# Mutating a minibinder against a DUF3598 domain-containing protein

The target was a DUF3598 domain-containing protein from Alphaproteobacteria.

Target sequence: MAQRFPVLARGSGRWIGTYTHLDPTGGLVDEHEVETDSEFPADGAADFRLRIHNRWRDGRESQIEPLADYRNDRLEWRERLVGWMNELDEQTVYLNFTYASDPSLRVCEMIQVSPDGMSRARTWHWFRDDRLFKVTLAREKRADA

Starting binder sequence: MKILEERAFEAADKFIEKYPELIKKLLENEEKKFEEKLYKDENVIISAIKTEGKLLLHIEVYDKKTKSSMEVSKKLEKQ

Modelled complex:
């Protein structure tokens, strides 16, 4: 599976950093710590697995573990997410999905992974009923694991 | 409509607002470690968990329509 998605494979593993959420005019809406870990599971439980752990300064925490399967020449999300991801070029992954619990909410995400796999940049654009209301910037570095 | 993470944090906030005396009692409890279920219905479970000197409100929400769930926590502190 990793051979079909060389950019995702290059950017897999553990990353730590911050998510900065902005309104469409650039005003700060929220900011919190994040750790992500992704892999192509060898045991076949899914074709791709992502773990996201969010931590806020006020003591809130959340953790989610989205799974995806290869279908229609792309990775398609299970359960909580409805949508897909695929590679656009030699450095870029594009994600497009809604939330099952709130289908009016759509996320478009772009991920750029450096050729050596040591740097990654990610942006999200959040839409409610097809209108942009939030942008997320992820600033991350590889974790020492 | 809201995603499960937002529903879970909103449930936490509403619970704290509705039961301030219970939250006060939990914060005043001198036990070093405990876990207590505080509320349960078909859509949400709320528990207090104290471990390593930290008191957490733990929330699990369930969405029947999508058959999915989400767990979050919120650290409780004295003011």

All structures and effects on binding described here came from computed models of the complex, not from measurements.

## Design 1

With A12L, T66S and E71Q, the binder was predicted to bind more weakly than the starting sequence, which remained the working design. Position 12 in helix 1 had no steady target contact either way, and loop residue 66 still rested against target A100. In strand 4, Q71 gained a backbone-to-backbone hydrogen bond with target Q63, and S68 settled against target R80. These contacts did not explain the decline.

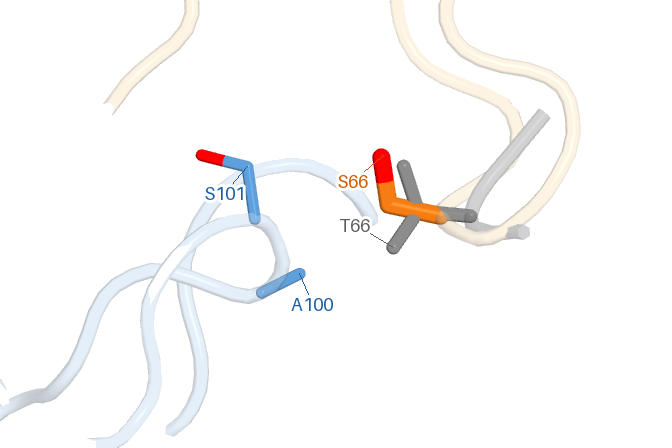
T66S near target A100 and S101, with the old side chain in gray, the new one in orange and target residues in blue. Only one of the repeated predictions is pictured each time, with dashes for its possible hydrogen bonds; the text follows the consensus of the predictions, so the two can differ.

## Design 2

M1N, R7Y and V72Q together underperformed badly in silico, and the binder could not be placed reliably. M1 had lain against target D102 and P103, R7 had hydrogen-bonded to the backbone of target S101, and V72 had packed against target S62. The mutations may therefore have disturbed the N-terminal loop, helix 1 and strand 4 at once.

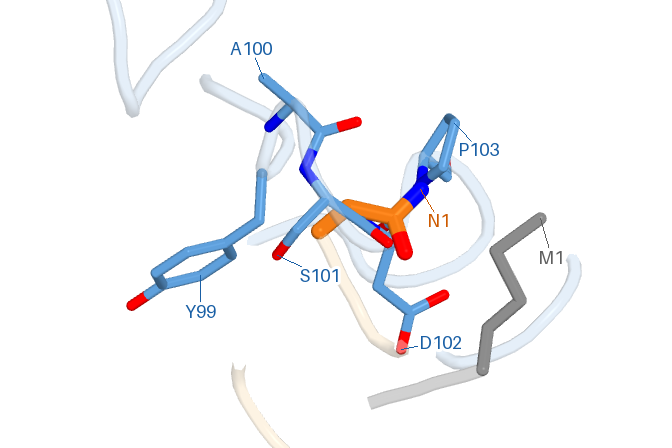
M1N overlaid on the earlier pose, near target D102 and P103.

## Design 3

I3W, S68D and E71H gave much lower predicted affinity, with no dependable bound arrangement. I3 had packed against target Y99, where tryptophan may have been too bulky. The strand 4 mutations could also have contributed, although S68 had only grazed target R80, as had E71 target S62 and Q63.

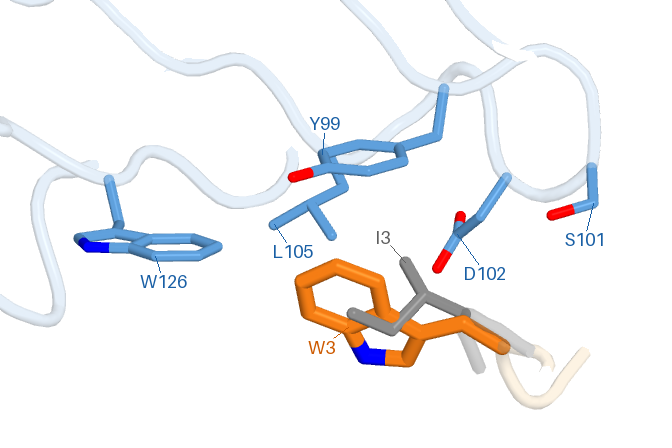
I3W beside target Y99, L105 and W126.

## Design 4

After L4Y, F9W and D63Y, predicted binding was far weaker and the binder's position uncertain. In helix 1, L4 had rested on target S101, and F9 on target W56 and R60. D63 in strand 3 had just reached target S101. Every replacement was larger, so crowding was a plausible cause.

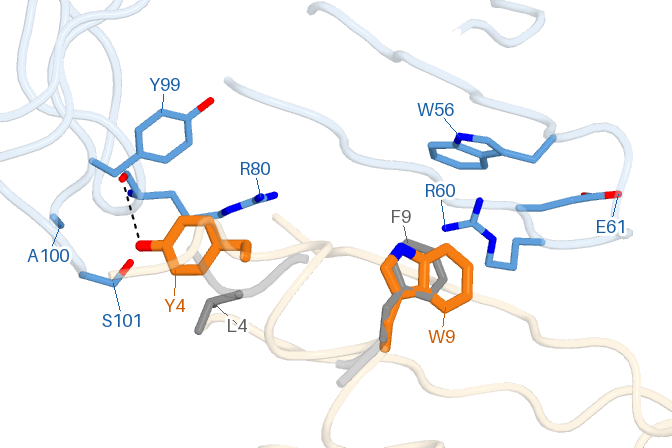
F9W and L4Y with target W56, R60 and S101.

## Design 5

The design carrying E5N, F9W and S73R also underperformed heavily in silico, yielding no trustworthy complex. E5 in helix 1 had hydrogen-bonded to target S62, and the backbone of S73 had paired with that of target E61. A second decline involving F9W cast suspicion on tryptophan there, without isolating it.

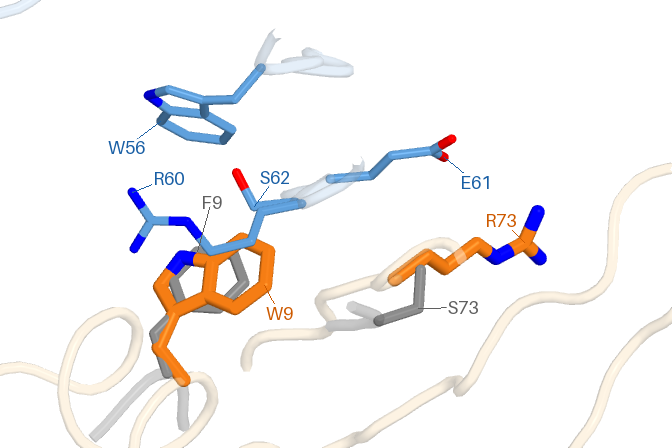
F9W and S73R near target W56, R60 and E61.

## Design 6

D41S, M70Q and E71Q raised predicted affinity, and all were carried into the working design. M70 had packed against target I64, whereas Q70 used its polar amide to hydrogen-bond to the backbone of target Q63. The backbone of Q71 paired with that same residue, and binder F9 gained contact with target E61. Loop position 41 made no steady target contact. E71Q had formed its bond in design 1 too, so M70Q seemed a likely contributor, perhaps by satisfying an exposed backbone group on the target strand.

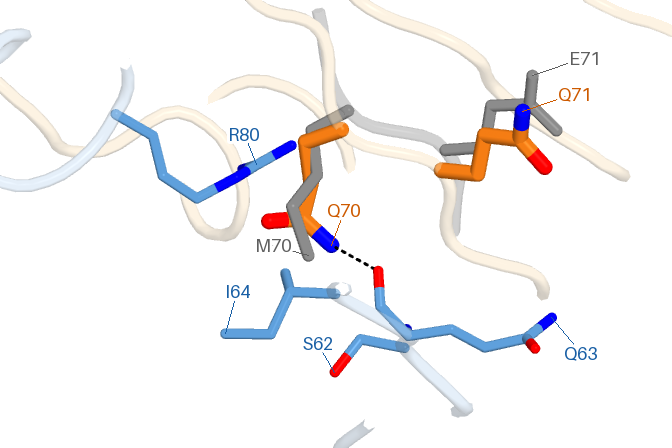
M70Q and E71Q alongside target S62, Q63, I64 and R80.

## Design 7

Adding M1W, F9D and K74A made predicted binding much weaker, and no convincing pose emerged. F9 had covered target W56, R60 and E61, K74 had leaned on target R60, and M1 had touched target D102. Aspartate and alanine probably removed useful packing surface, and D9 may also have been repelled by target E61.

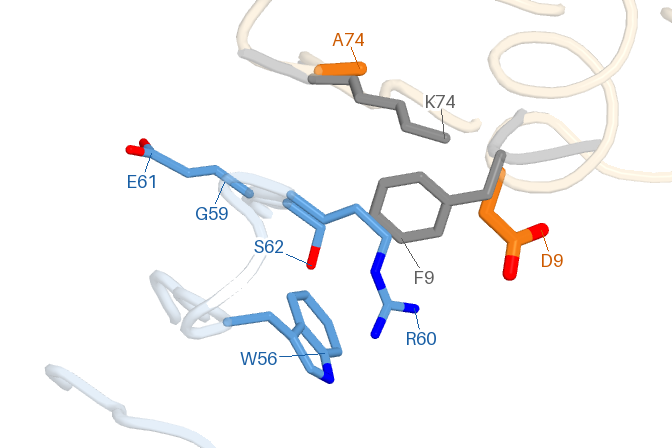
F9D and K74A laid onto the earlier pose, near target W56, R60 and E61.

## Design 8

A12L, T66S and K75D produced a binder that outperformed design 6 in silico and became the working design. L12 lacked steady target contact, and S66 kept the packing against target A100. Like the lysine before it, D75 lay against target G59 and paired with its backbone. Nearby, K74 gained a hydrogen bond to the backbone of target D58, and K78 met target G59.

A12L and T66S had also appeared in design 1. The different outcome could reflect aspartate steadying a lysine-rich stretch, or the mutations inherited from design 6.

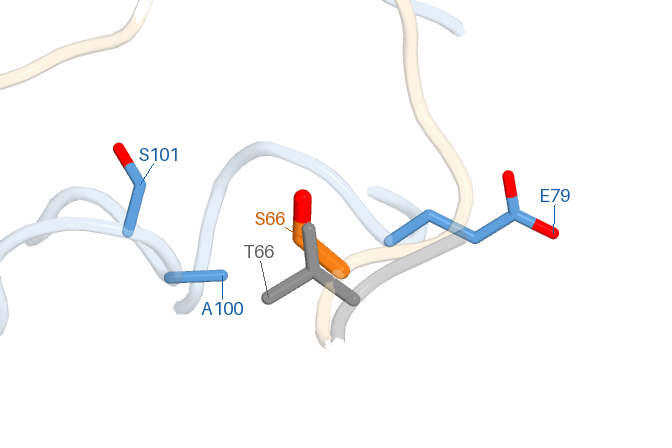
T66S with target E79, A100 and S101.

## Design 9

With S66R, S73G and K78Q, predicted affinity was far lower, and the binding mode was unresolved. S66 had contacted target A100, and K78 target D58 and G59. Glycine could in principle retain the backbone pairing of S73 with target E61, but its flexibility may have loosened strand 4.

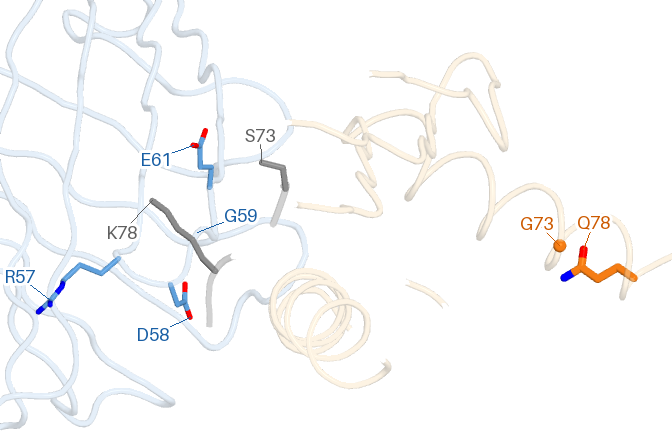
K78Q and S73G superimposed on the earlier pose, beside target D58, G59 and E61.

## Design 10

M1R, D75S and Q79I sharply weakened predicted binding. R1 only brushed target D102 and R128, whereas methionine had packed against the former, and I79 lost a marginal contact with target D58. S75 still paired with target G59, but the contacts that binder K74 and K78 had gained in design 8 disappeared, and K74 lay on target R60 instead. This suggested that D75 had helped position its neighbors.

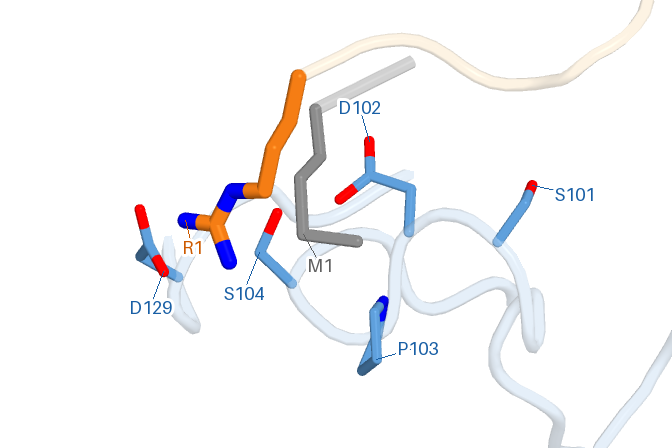
M1R near target S101, D102 and P103.

## Design 11

I3V, R7V and S68Q left predicted affinity about the same and were not kept. V3 preserved the packing against target Y99, while V7 gave up what was by then a faint contact with target S101. Q68 reached target E79 as well as R80. Binder K74 gained contact with target R60, and F9 lost it with target E61. A smaller aliphatic residue thus appeared tolerable at position 3.

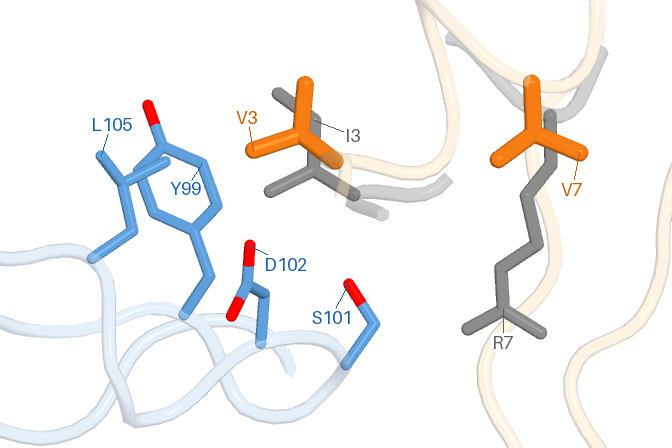
I3V and R7V beside target Y99 and S101.

## Design 12

The K2L, I3S and E5D design was predicted to bind much more weakly. D5 retained the hydrogen bond to target S62 and added a salt bridge with target R80. However, S3 lost target Y99, and L2 lost light contacts with target S101 and D102. Binder M1, L4 and F9 also came away from target D102, S101 and S62, respectively. The salt bridge apparently could not compensate for a loosened N-terminal segment.

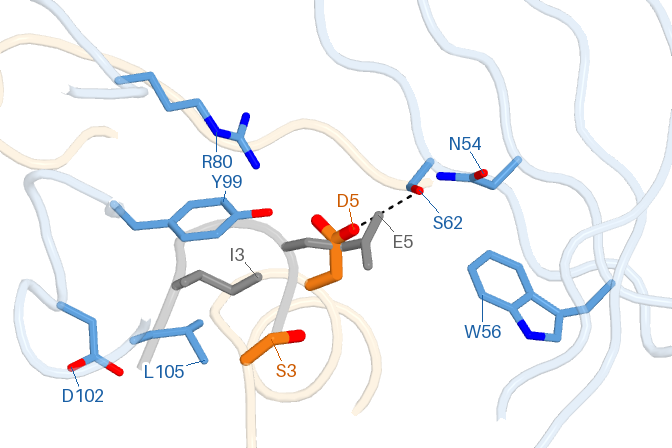
E5D and I3S with target S62, R80 and Y99.

## Design 13

L4V, D63E and K67P underperformed by a wide margin in silico, leaving the binder's placement in doubt. Valine may not have reached target S101 as L4 had, while D63 had only skimmed that residue. K67 had made no steady target contact, but proline lacks a backbone NH and could have distorted strand 4.

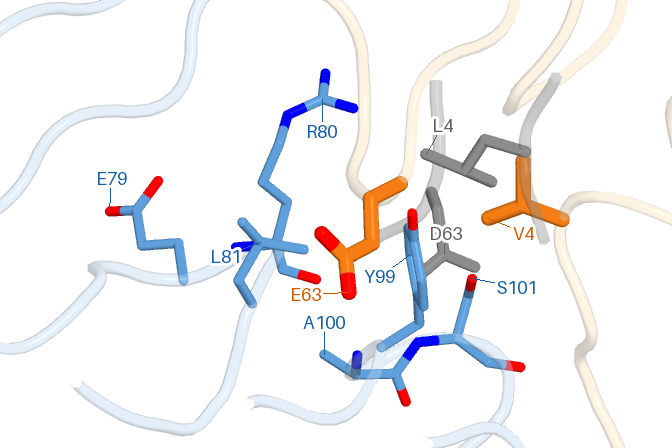
L4V and D63E overlaid on the earlier pose, near target Y99, A100 and S101.

## Design 14

For M1F, S68N and S69D, predicted binding was far weaker. F1 still lay against target D102, N68 added a hydrogen bond to the backbone of target R80, and D69 formed a salt bridge with that arginine. Binder K74 also met target R60. Yet L4 left target S101, and Q70 lost its bond to target Q63, suggesting that the new interactions came at the expense of the wider fit.

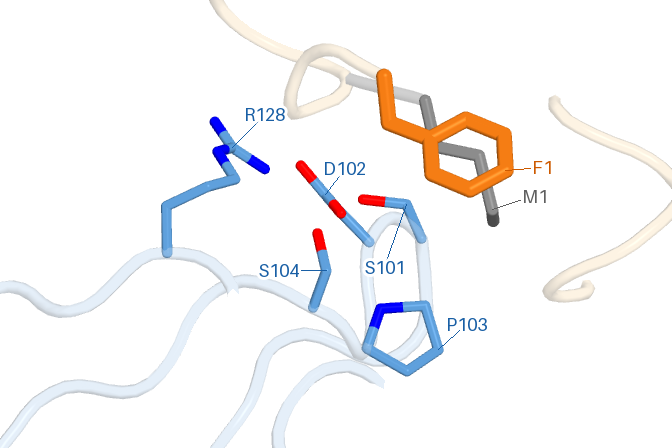
M1F beside target D102, P103 and R128.

## Design 15

With A11V, E28N and L56I, the binder was predicted to bind more tightly and became the working design. These positions, in helix 1, helix 2 and strand 3, had no steady target contact before or after. Binder K74 gained packing against target R60 and F9 lost it against target E61, but both shifts had also occurred in design 11. The contacts left the gain unexplained, though a subtle adjustment of the binder's fold was possible.

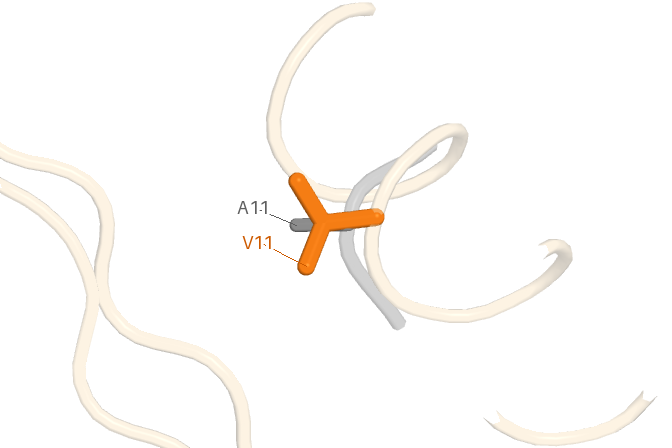
A11V, with no target residue close enough to be drawn.

## Design 16

I3T, Q70K and D75H lowered predicted affinity greatly. T3 left target Y99 and only grazed target L105 and W126. K70 lost the glutamine's hydrogen bonds to target Q63 and R80, perhaps because lysine cannot accept a bond from arginine and shares its charge. H75 kept the backbone pairing with target G59. Binder M1 and S66 found new contacts, but L4 and R7 released target S101, and F9 released target S62.

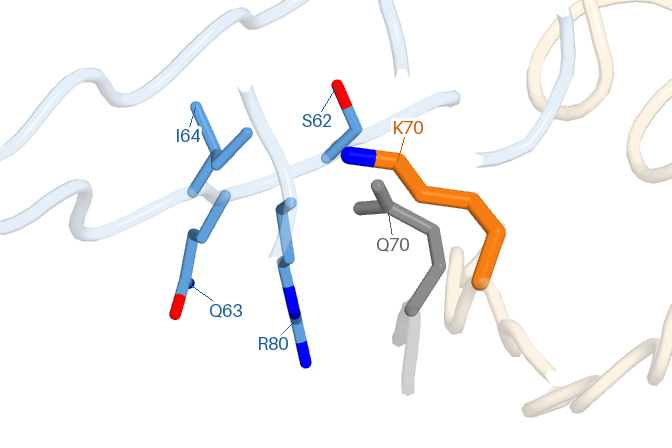
Q70K near target Q63, I64 and R80.

## Design 17

The combination of E5N, Q70W and K78N was predicted to bind far more weakly, with no reliable model of the complex. E5 had bonded to target S62, Q70 had linked target Q63 and R80, and K78 had lain along target D58 and G59. Tryptophan probably could not reproduce that polar link, and the shorter asparagines may have lacked the necessary reach.

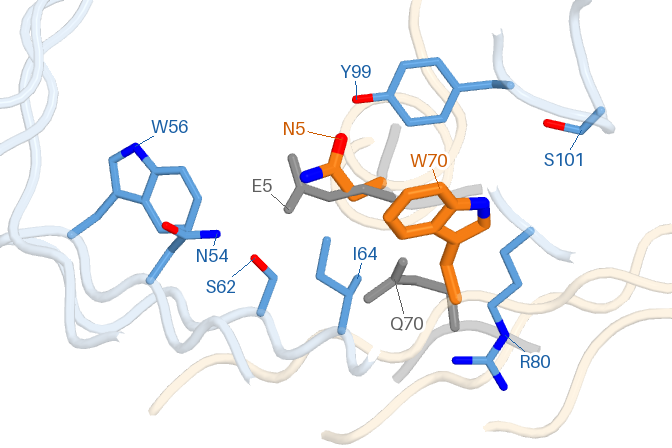
Q70W and E5N with target S62, I64 and R80.

## The best design and what this target wants

Design 15 was the best overall and far outperformed the start in silico. It carried A11V, A12L, E28N, D41S, L56I, T66S, M70Q, E71Q and K75D.

Final binder sequence: MKILEERAFEVLDKFIEKYPELIKKLLNNEEKKFEEKLYKSENVIISAIKTEGKLILHIEVYDKKSKSSQQVSKDLEKQ

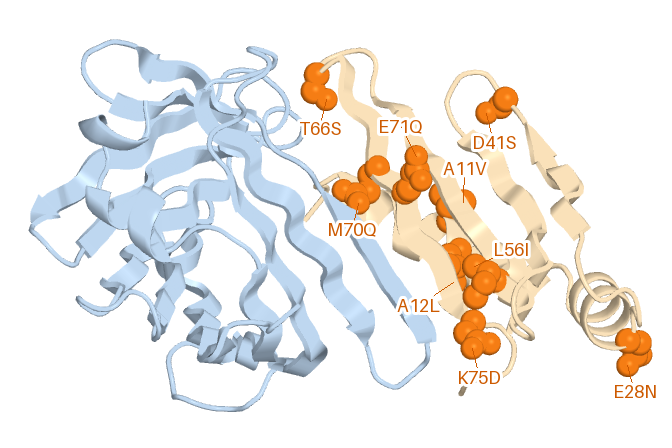
The final complex, with the target in pale blue, the binder in pale orange and side chains that differ from the start as orange spheres.

Because mutations always came in groups, individual preferences remained inferences. The predictions favored a binder strand running along target G59 to Q63, with S73 and D75 pairing through their backbones and V72 resting on target S62. They favored an amide at position 70 to link target Q63 and R80, and aspartate at 75 amid the long side chains of K74 and K78, which covered target D58 to R60.

Near the binder's N-terminus, they favored an aliphatic residue at 3 against target Y99, leucine at 4 against target S101, a carboxylate at 5 for target S62, and phenylalanine at 9 against target W56 and R60. R7 appeared replaceable.

The predictions disfavored designs with polar residues at 3 or 9, larger aromatics at 3, 4 or 9, replacements for M1, lysine or tryptophan at 70, or glycine or proline in strand 4. Salt bridges to target R80 did not rescue designs that had lost contacts elsewhere.